# Mutating an antibody Fv against a DNA-binding transcriptional regulator from Enterobacteriaceae

Target (residues unprefixed): MQLIGHNSYEQIRATLLSMIDWNEELRSRIGVMNYIHQRTRISRSVVAEVLAALRKGGYIEMNKGKLVAINRLPSEY

Starting Fv (heavy H: and light L:, each numbered sequentially): VH: EVKLLESGGGLVQPGGSLKLSCAASGFTFSSSAMNWVRQAPGKGLEWIGEIFRGNDQTNYTPSLKDKFIISRDNAKNTLYLQMIKVRSEDTALYYCVRSKNYYYPFGSWGQGTLVTVSA VL: QAVVTQESALTTSPGETVTLTCRSSTGAVSEGQGANWVQEKPDHLFTGLIGGTSKRVPGVPARFSGSLIGDKAALTITGAQTEDEAIYFCALDYGKHWVFGGGTKLTVL

Predicted starting complex, target first:
């Protein structure tokens, strides 16, 4: 388990929320990991770890790297 | 269009059990997180808990965790609330509430079913 | 155990602007708590108005708006109408559970 700073998680969280506001057509075409990396400059390995934890907990759903839904986003990692 | 119909309420003695149902229609039930909320007579709203879409994970108000079990049957489009060892303070209208998405967890409400706990 | 506090009652008049507030016992209300506002009319008719602090539920009149003001979440009705007489509940997310406020009875005279 890598150390995930509060600021890093907050940035990933904010980016996920901005993506869920997109229309579904656009959201289905943009890779979540790439987009978060580009917007936050957080390393791909840290982004992948956070996304995997959120998926395992059922907080988000992804399909083929695309964001499908958010059930809940914890305020802290 | 979105319809939520609670049932199974009624008179129950303290210490008893009761299972409430919520029949859902007008939306893809399996694609929505769901909530139970109650309102005691003359009182405000109390969130009981939720059940996620996808993996059926549940969360509860901490003080209510051991009193209620939320479950769902996606094949029957039905949400359930199992009440355990009820007490007089559990007398309330119990509402089935549909989450539309992340921002609107309380988007659609049923009319409620009344549970009365008396000796 | 977190407590969410709202004004118990407010009175306004048609055409006036009124603001209802929602305070958290744990500190300043944040955007992450996703403040929700729900309207109750007789008989137990509940309608979601605002979610995510400021996002109006589709179909809700534009006179309803949500925001953070100081340390509180707020619901503002700009140009109140007689049909806005109702009880208004806020709810805040505390990570794994929601807590409703006690509700504000709004009277429009």

The structures and binding effects described here, however plausible, are computed rather than measured.

## H:57 Q to N

With Q to N at position H:57, predicted affinity is up. This CDR-H2 glutamine only grazes G57, G58 and Y59, whereas asparagine hydrogen-bonds to the G57 backbone. The shorter amide probably fits this stretch better. The mutant becomes the working design.

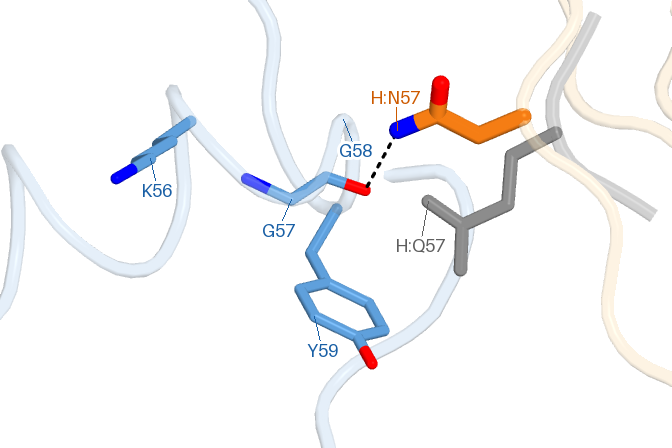
Q to N at H:57 beside K56 to Y59, with the old side chain gray, the new orange and the target blue. Throughout, dashed lines are the polar contacts of just the one model drawn; the text counts only contacts that most of the models share.

## H:54 G to V, L:95 G to M

The mutant with G to V at position H:54 and G to M at L:95 loses predicted affinity. Valine merely brushes E61, as glycine does. Methionine adds contact with P74, but H:F52 leaves G58 and Y59, which may outweigh it. We keep neither mutation.

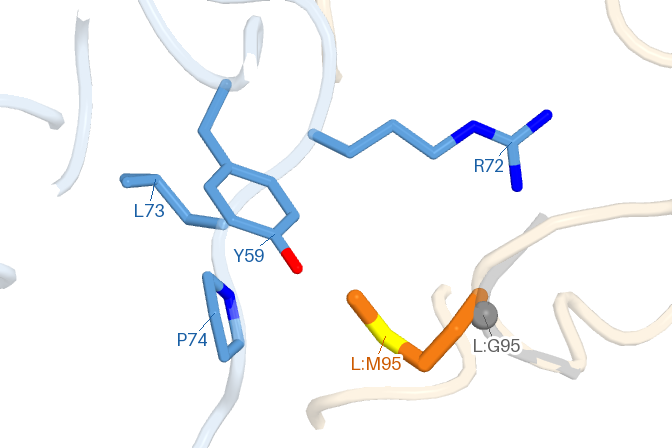
G to M at L:95 near R72 and P74, with the old binder overlaid on the new pose.

## H:52 F to K, L:95 G to T, L:97 H to Y

Computationally, F to K at position H:52, G to T at L:95 and H to Y at L:97 together bind far less favorably than the working design. No reliable pose emerges, and we discard them. Losing the ring that lies against G58, Y59, N71 and R72 is one possible cause.

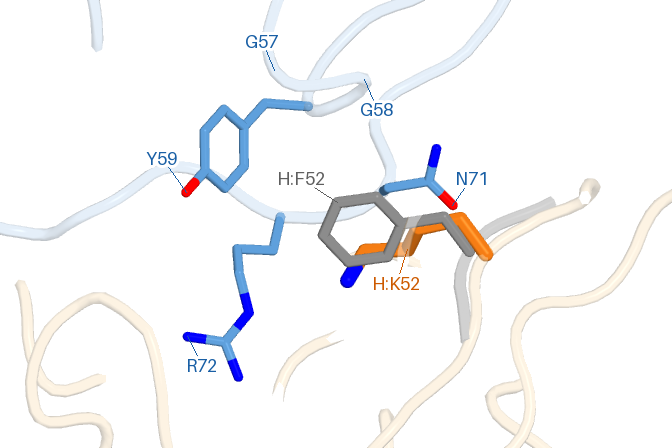
F to K at H:52 near Y59 and R72, with the mutant overlaid on the earlier pose.

## L:32 G to S, L:93 D to Q, L:94 Y to I

When you put in G to S at position L:32, D to Q at L:93 and Y to I at L:94, predicted affinity rises. In CDR-L3, glutamine trades aspartate's salt bridge with R72 for hydrogen bonds to R72, the L73 backbone and, through its own backbone, S75. It also rests against P74.

Serine keeps the backbone bond to R13 and nestles against R13 and S75, while isoleucine only skims S75. Wider coverage of this loop plausibly helps, though we cannot divide the credit. All three enter the working design.

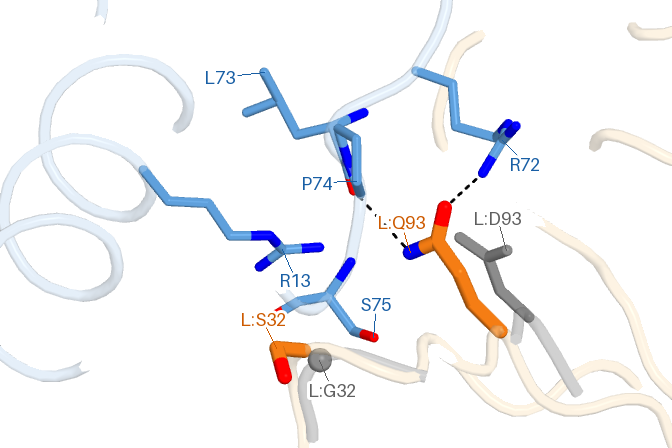
D to Q at L:93 and G to S at L:32, with R13 and R72 to S75.

## H:52 F to W

Our model suggests that F to W at position H:52 hinders recognition. Tryptophan covers the same target residues, but H:N55 and H:N57 lose contacts along K56 to G58. The larger ring may displace its neighbors, and phenylalanine stays.

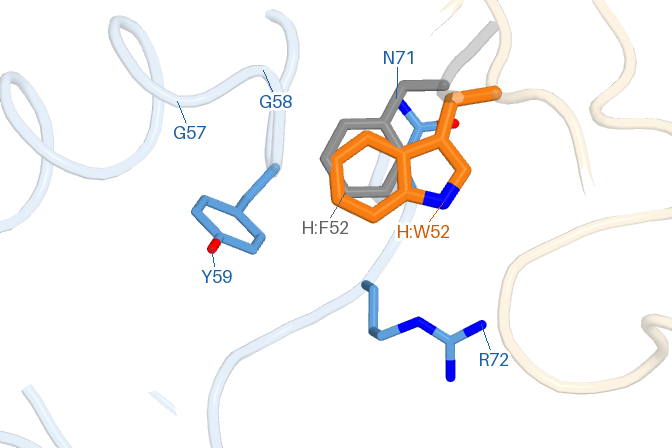
F to W at H:52 beside G58, Y59, N71 and R72.

## H:52 F to D

F to D at position H:52 greatly weakens predicted binding, leaving no trustworthy pose. Even with R72 nearby, a small carboxylate apparently cannot replace a broad nonpolar face. We drop it.

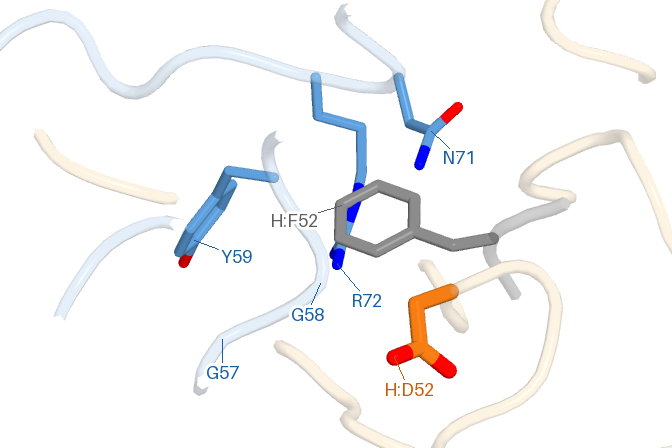
F to D at H:52 near Y59 and R72.

## H:102 Y to R, H:103 Y to A, L:93 Q to S

With Y to R at position H:102, Y to A at H:103 and Q to S at L:93, predicted affinity is sharply down. The complex cannot be modelled reliably, so the mutant goes. It replaces both the CDR-H3 ring against L17, I20 and I70 and the glutamine spanning R72 to S75; H:Y103 only grazes D21 beforehand.

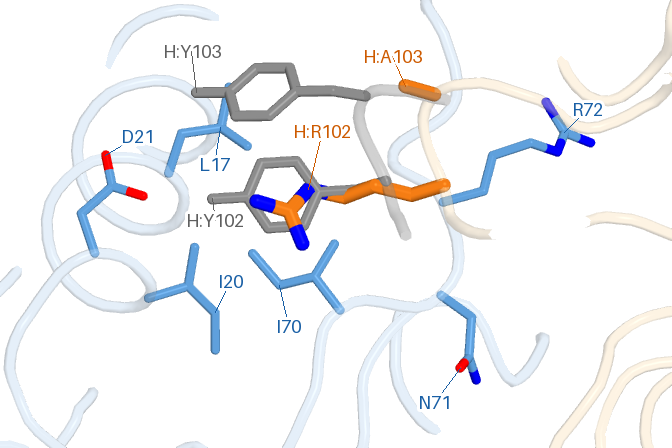
Y to R at H:102 and Y to A at H:103, near L17, I20 and D21.

## H:102 Y to R

The mutant with only Y to R at position H:102 roughly keeps its predicted affinity. Arginine loses L17, but still lies along I20 and I70 and turns the D21 hydrogen bond into a salt bridge. The previous collapse therefore probably involves the other mutations, alone or in combination. Tyrosine stays.

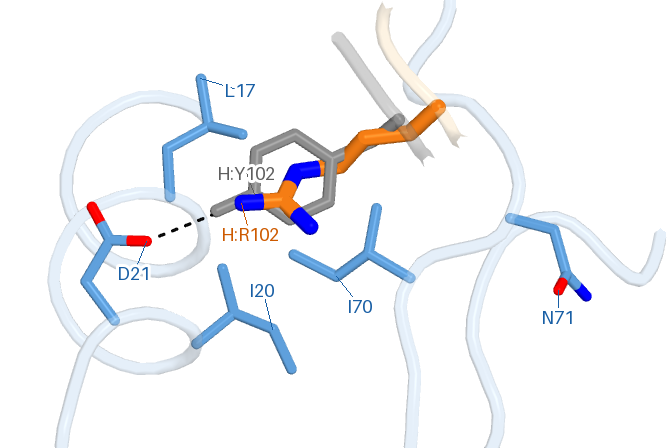
Y to R at H:102 beside I20, D21 and I70.

## H:33 A to N, L:95 G to A

Computationally, the mutant carrying A to N at position H:33 and G to A at L:95 binds more favorably than the working design. Asparagine settles against N71, which alanine hardly reaches, while L:95 keeps its backbone bonds to S75. Nearby, H:N55 gains a hydrogen bond to E61 and H:N59 meets Y59. Both mutations are carried forward.

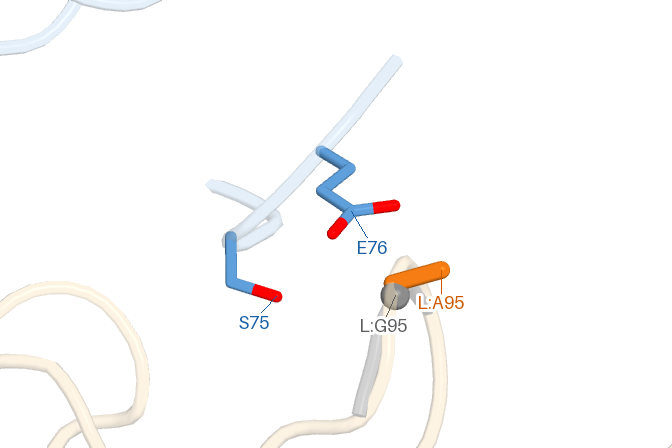
G to A at L:95 beside S75 and E76.

## H:31 S to K, L:95 A to G, L:96 K to H

When you introduce S to K at position H:31, A to G at L:95 and K to H at L:96, predicted affinity holds. H:31 stays off the target, and L:95 bonds as before. Histidine retains lysine's contacts with R72, P74 and Y77 and adds a hydrogen bond to Y59, without evident benefit. None is kept.

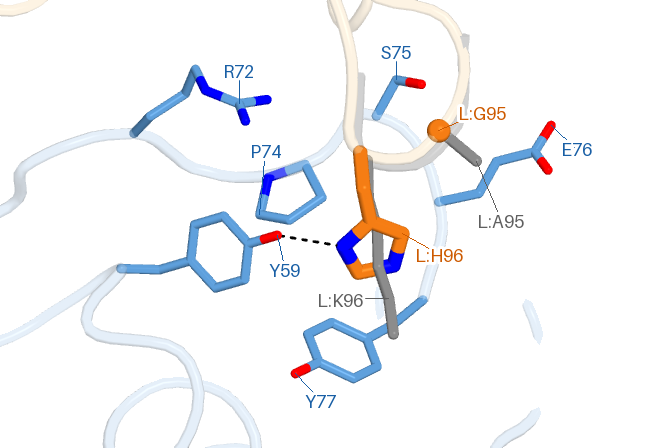
K to H at L:96 and A to G at L:95, with Y59, P74 and S75.

## H:59 N to F, H:103 Y to H

Our model suggests that N to F at position H:59 with Y to H at H:103 hinders recognition. Phenylalanine still touches Y59 but cannot hydrogen-bond to it, and the neighboring bonds to E61 and K56 vanish. Histidine gives up tyrosine's faint contact with I20 and D21. Either could contribute, and we discard both.

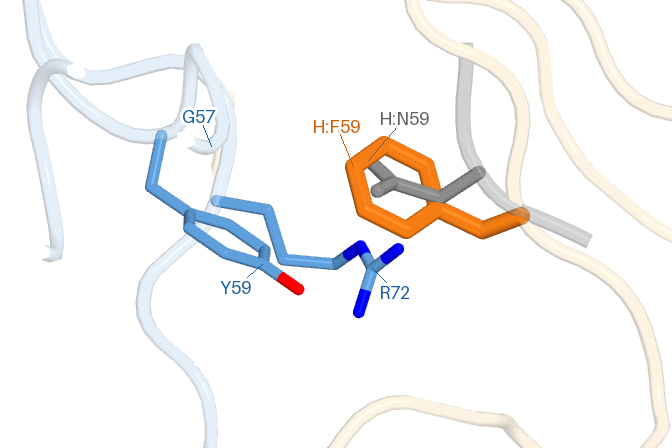
N to F at H:59 near G57, Y59 and R72.

## L:95 A to G

A to G at position L:95 has essentially no effect on predicted binding. The bonds to S75 use the backbone and survive without the methyl group. This points to H:N33 as the likelier source of the earlier paired gain. Alanine remains.

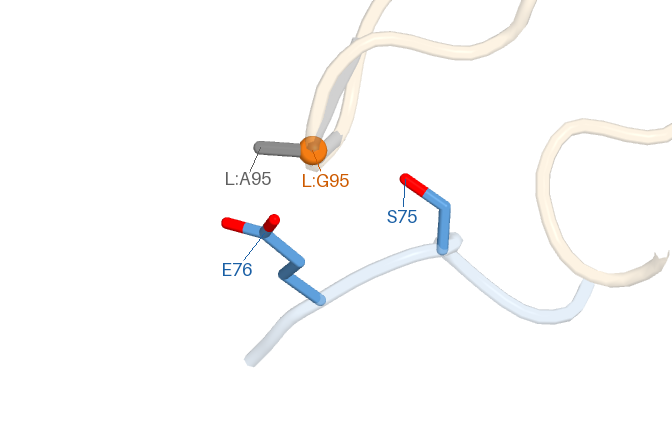
A to G at L:95 beside S75 and E76.

## H:100 K to L

With K to L at position H:100, predicted affinity is flat. Neither side chain engages the target consistently, so the charge seems to matter little. The working design is unchanged.

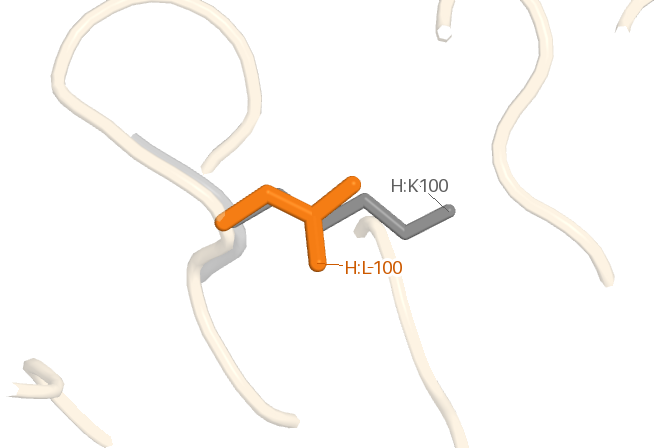
K to L at H:100, with no target residue close enough to draw.

## H:59 N to L

The mutant with N to L at position H:59 loses much of its predicted affinity. Leucine only skims Y59 and R72, and the hydrogen bonds from H:N55 and H:N57 to G58, E61 and K56 disappear. Taken with the phenylalanine mutant, this suggests that asparagine's bond to Y59 steadies CDR-H2. We keep asparagine.

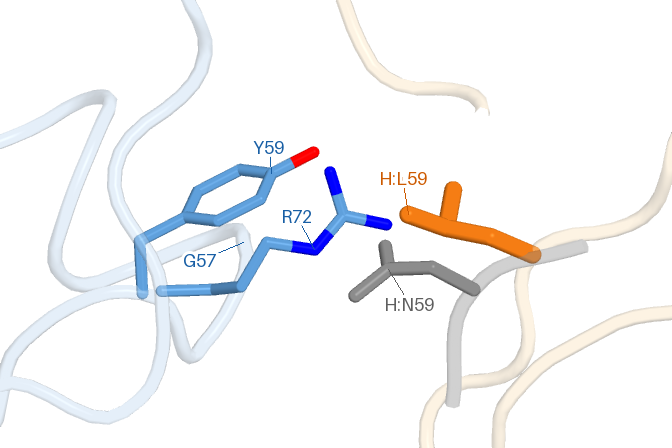
N to L at H:59 near Y59 and R72.

## H:52 F to Q

Computationally, F to Q at position H:52 binds far less favorably than the working design, with no credible pose. Glutamine is neutral, so the requirement is probably the flat ring itself, beyond simply avoiding charge. It is rejected.

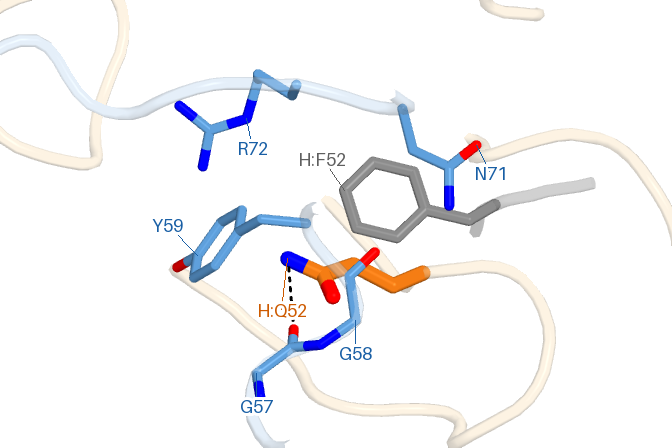
F to Q at H:52 near G58, Y59 and N71.

## H:52 F to S, L:98 W to D

When you put in F to S at position H:52 and W to D at L:98, predicted affinity falls steeply. Aspartate forms a salt bridge with R72, where tryptophan lay against it, but serine loses all of phenylalanine's contacts. An ion pair apparently cannot compensate for removing both rings around R72. Neither is kept.

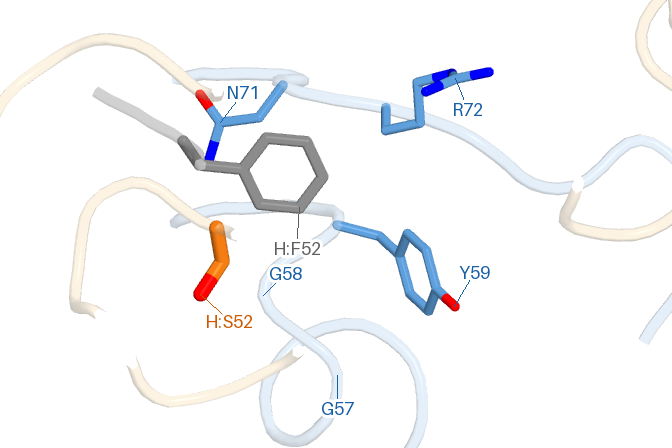
F to S at H:52 near Y59, N71 and R72.

## H:56 D to G, L:95 A to G, L:96 K to H

Our model suggests that D to G at position H:56, A to G at L:95 and K to H at L:96 leave recognition about the same. H:56 stays clear of the target. Histidine again bonds to Y59, this time losing Y77, while the backbone bonds to R72 and S75 persist. The working design stands.

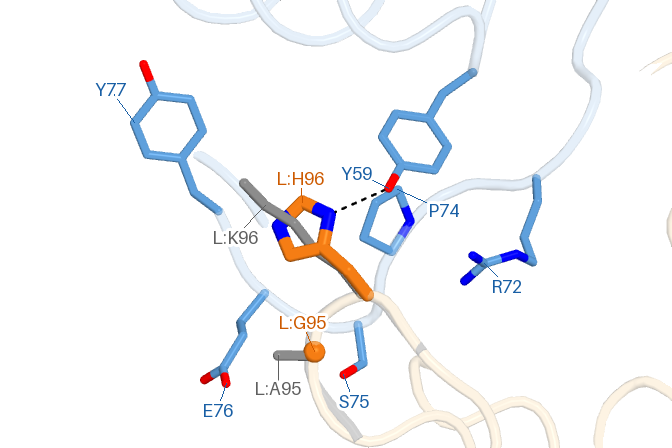
K to H at L:96 and A to G at L:95, with Y59, R72 and S75.

## H:55 N to S, H:102 Y to D, L:32 S to E

N to S at position H:55, Y to D at H:102 and S to E at L:32 together greatly weaken predicted binding. Serine loses the bonds to G58 and E61. Aspartate retains only a bond to the L73 backbone, abandoning R13 and the nonpolar patch of L17, I20 and I70. Glutamate sits near the like-charged E10. Each could hurt, and we discard all three.

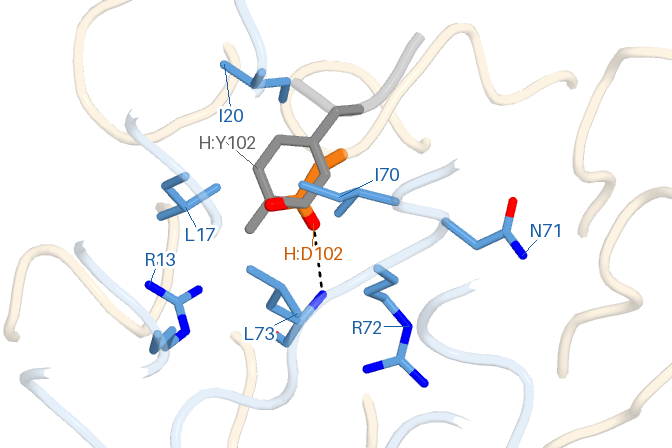
Y to D at H:102 near R13, L17, I20, I70 and L73.

## What this target wants

The best design carries H:N33, H:N57, L:S32, L:Q93, L:I94 and L:A95. Its predicted binding is far better than the start's, with moderate confidence in the modelled interface.

Final Fv: VH: EVKLLESGGGLVQPGGSLKLSCAASGFTFSSSNMNWVRQAPGKGLEWIGEIFRGNDNTNYTPSLKDKFIISRDNAKNTLYLQMIKVRSEDTALYYCVRSKNYYYPFGSWGQGTLVTVSA VL: QAVVTQESALTTSPGETVTLTCRSSTGAVSESQGANWVQEKPDHLFTGLIGGTSKRVPGVPARFSGSLIGDKAALTITGAQTEDEAIYFCALQIAKHWVFGGGTKLTVL

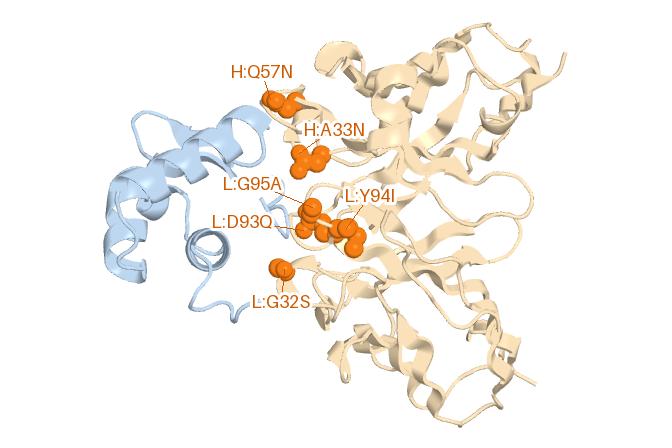
The final complex, target pale blue and binder pale orange, with side chains that differ from the start as orange spheres.

The predictions favor phenylalanine at H:52 against G58, Y59, N71 and R72; tryptophan does worse, and every nonaromatic replacement tried is in a far poorer mutant. Around it they favor asparagines at H:55, H:57 and H:59, bonding along K56 to E61, and at H:33 against N71. H:102 appears to need a large side chain reaching I20 and I70, either tyrosine or arginine.

On the light chain, the favored design has glutamine at L:93 along R72 to S75, serine at L:32 and tryptophan at L:98 against R72. Glycine or alanine suits L:95, and lysine or histidine L:96. The salt bridges from H:E50 to R72 and H:R53 to E61 remain, though neither position is tested.

The predictions argue against hydrophobic replacements at H:59 and, less directly, against acids at H:102 or L:32 and trading aromatic contact for a salt bridge. Mutations at H:31, H:56 and H:100, which lie off the target, show no predicted benefit.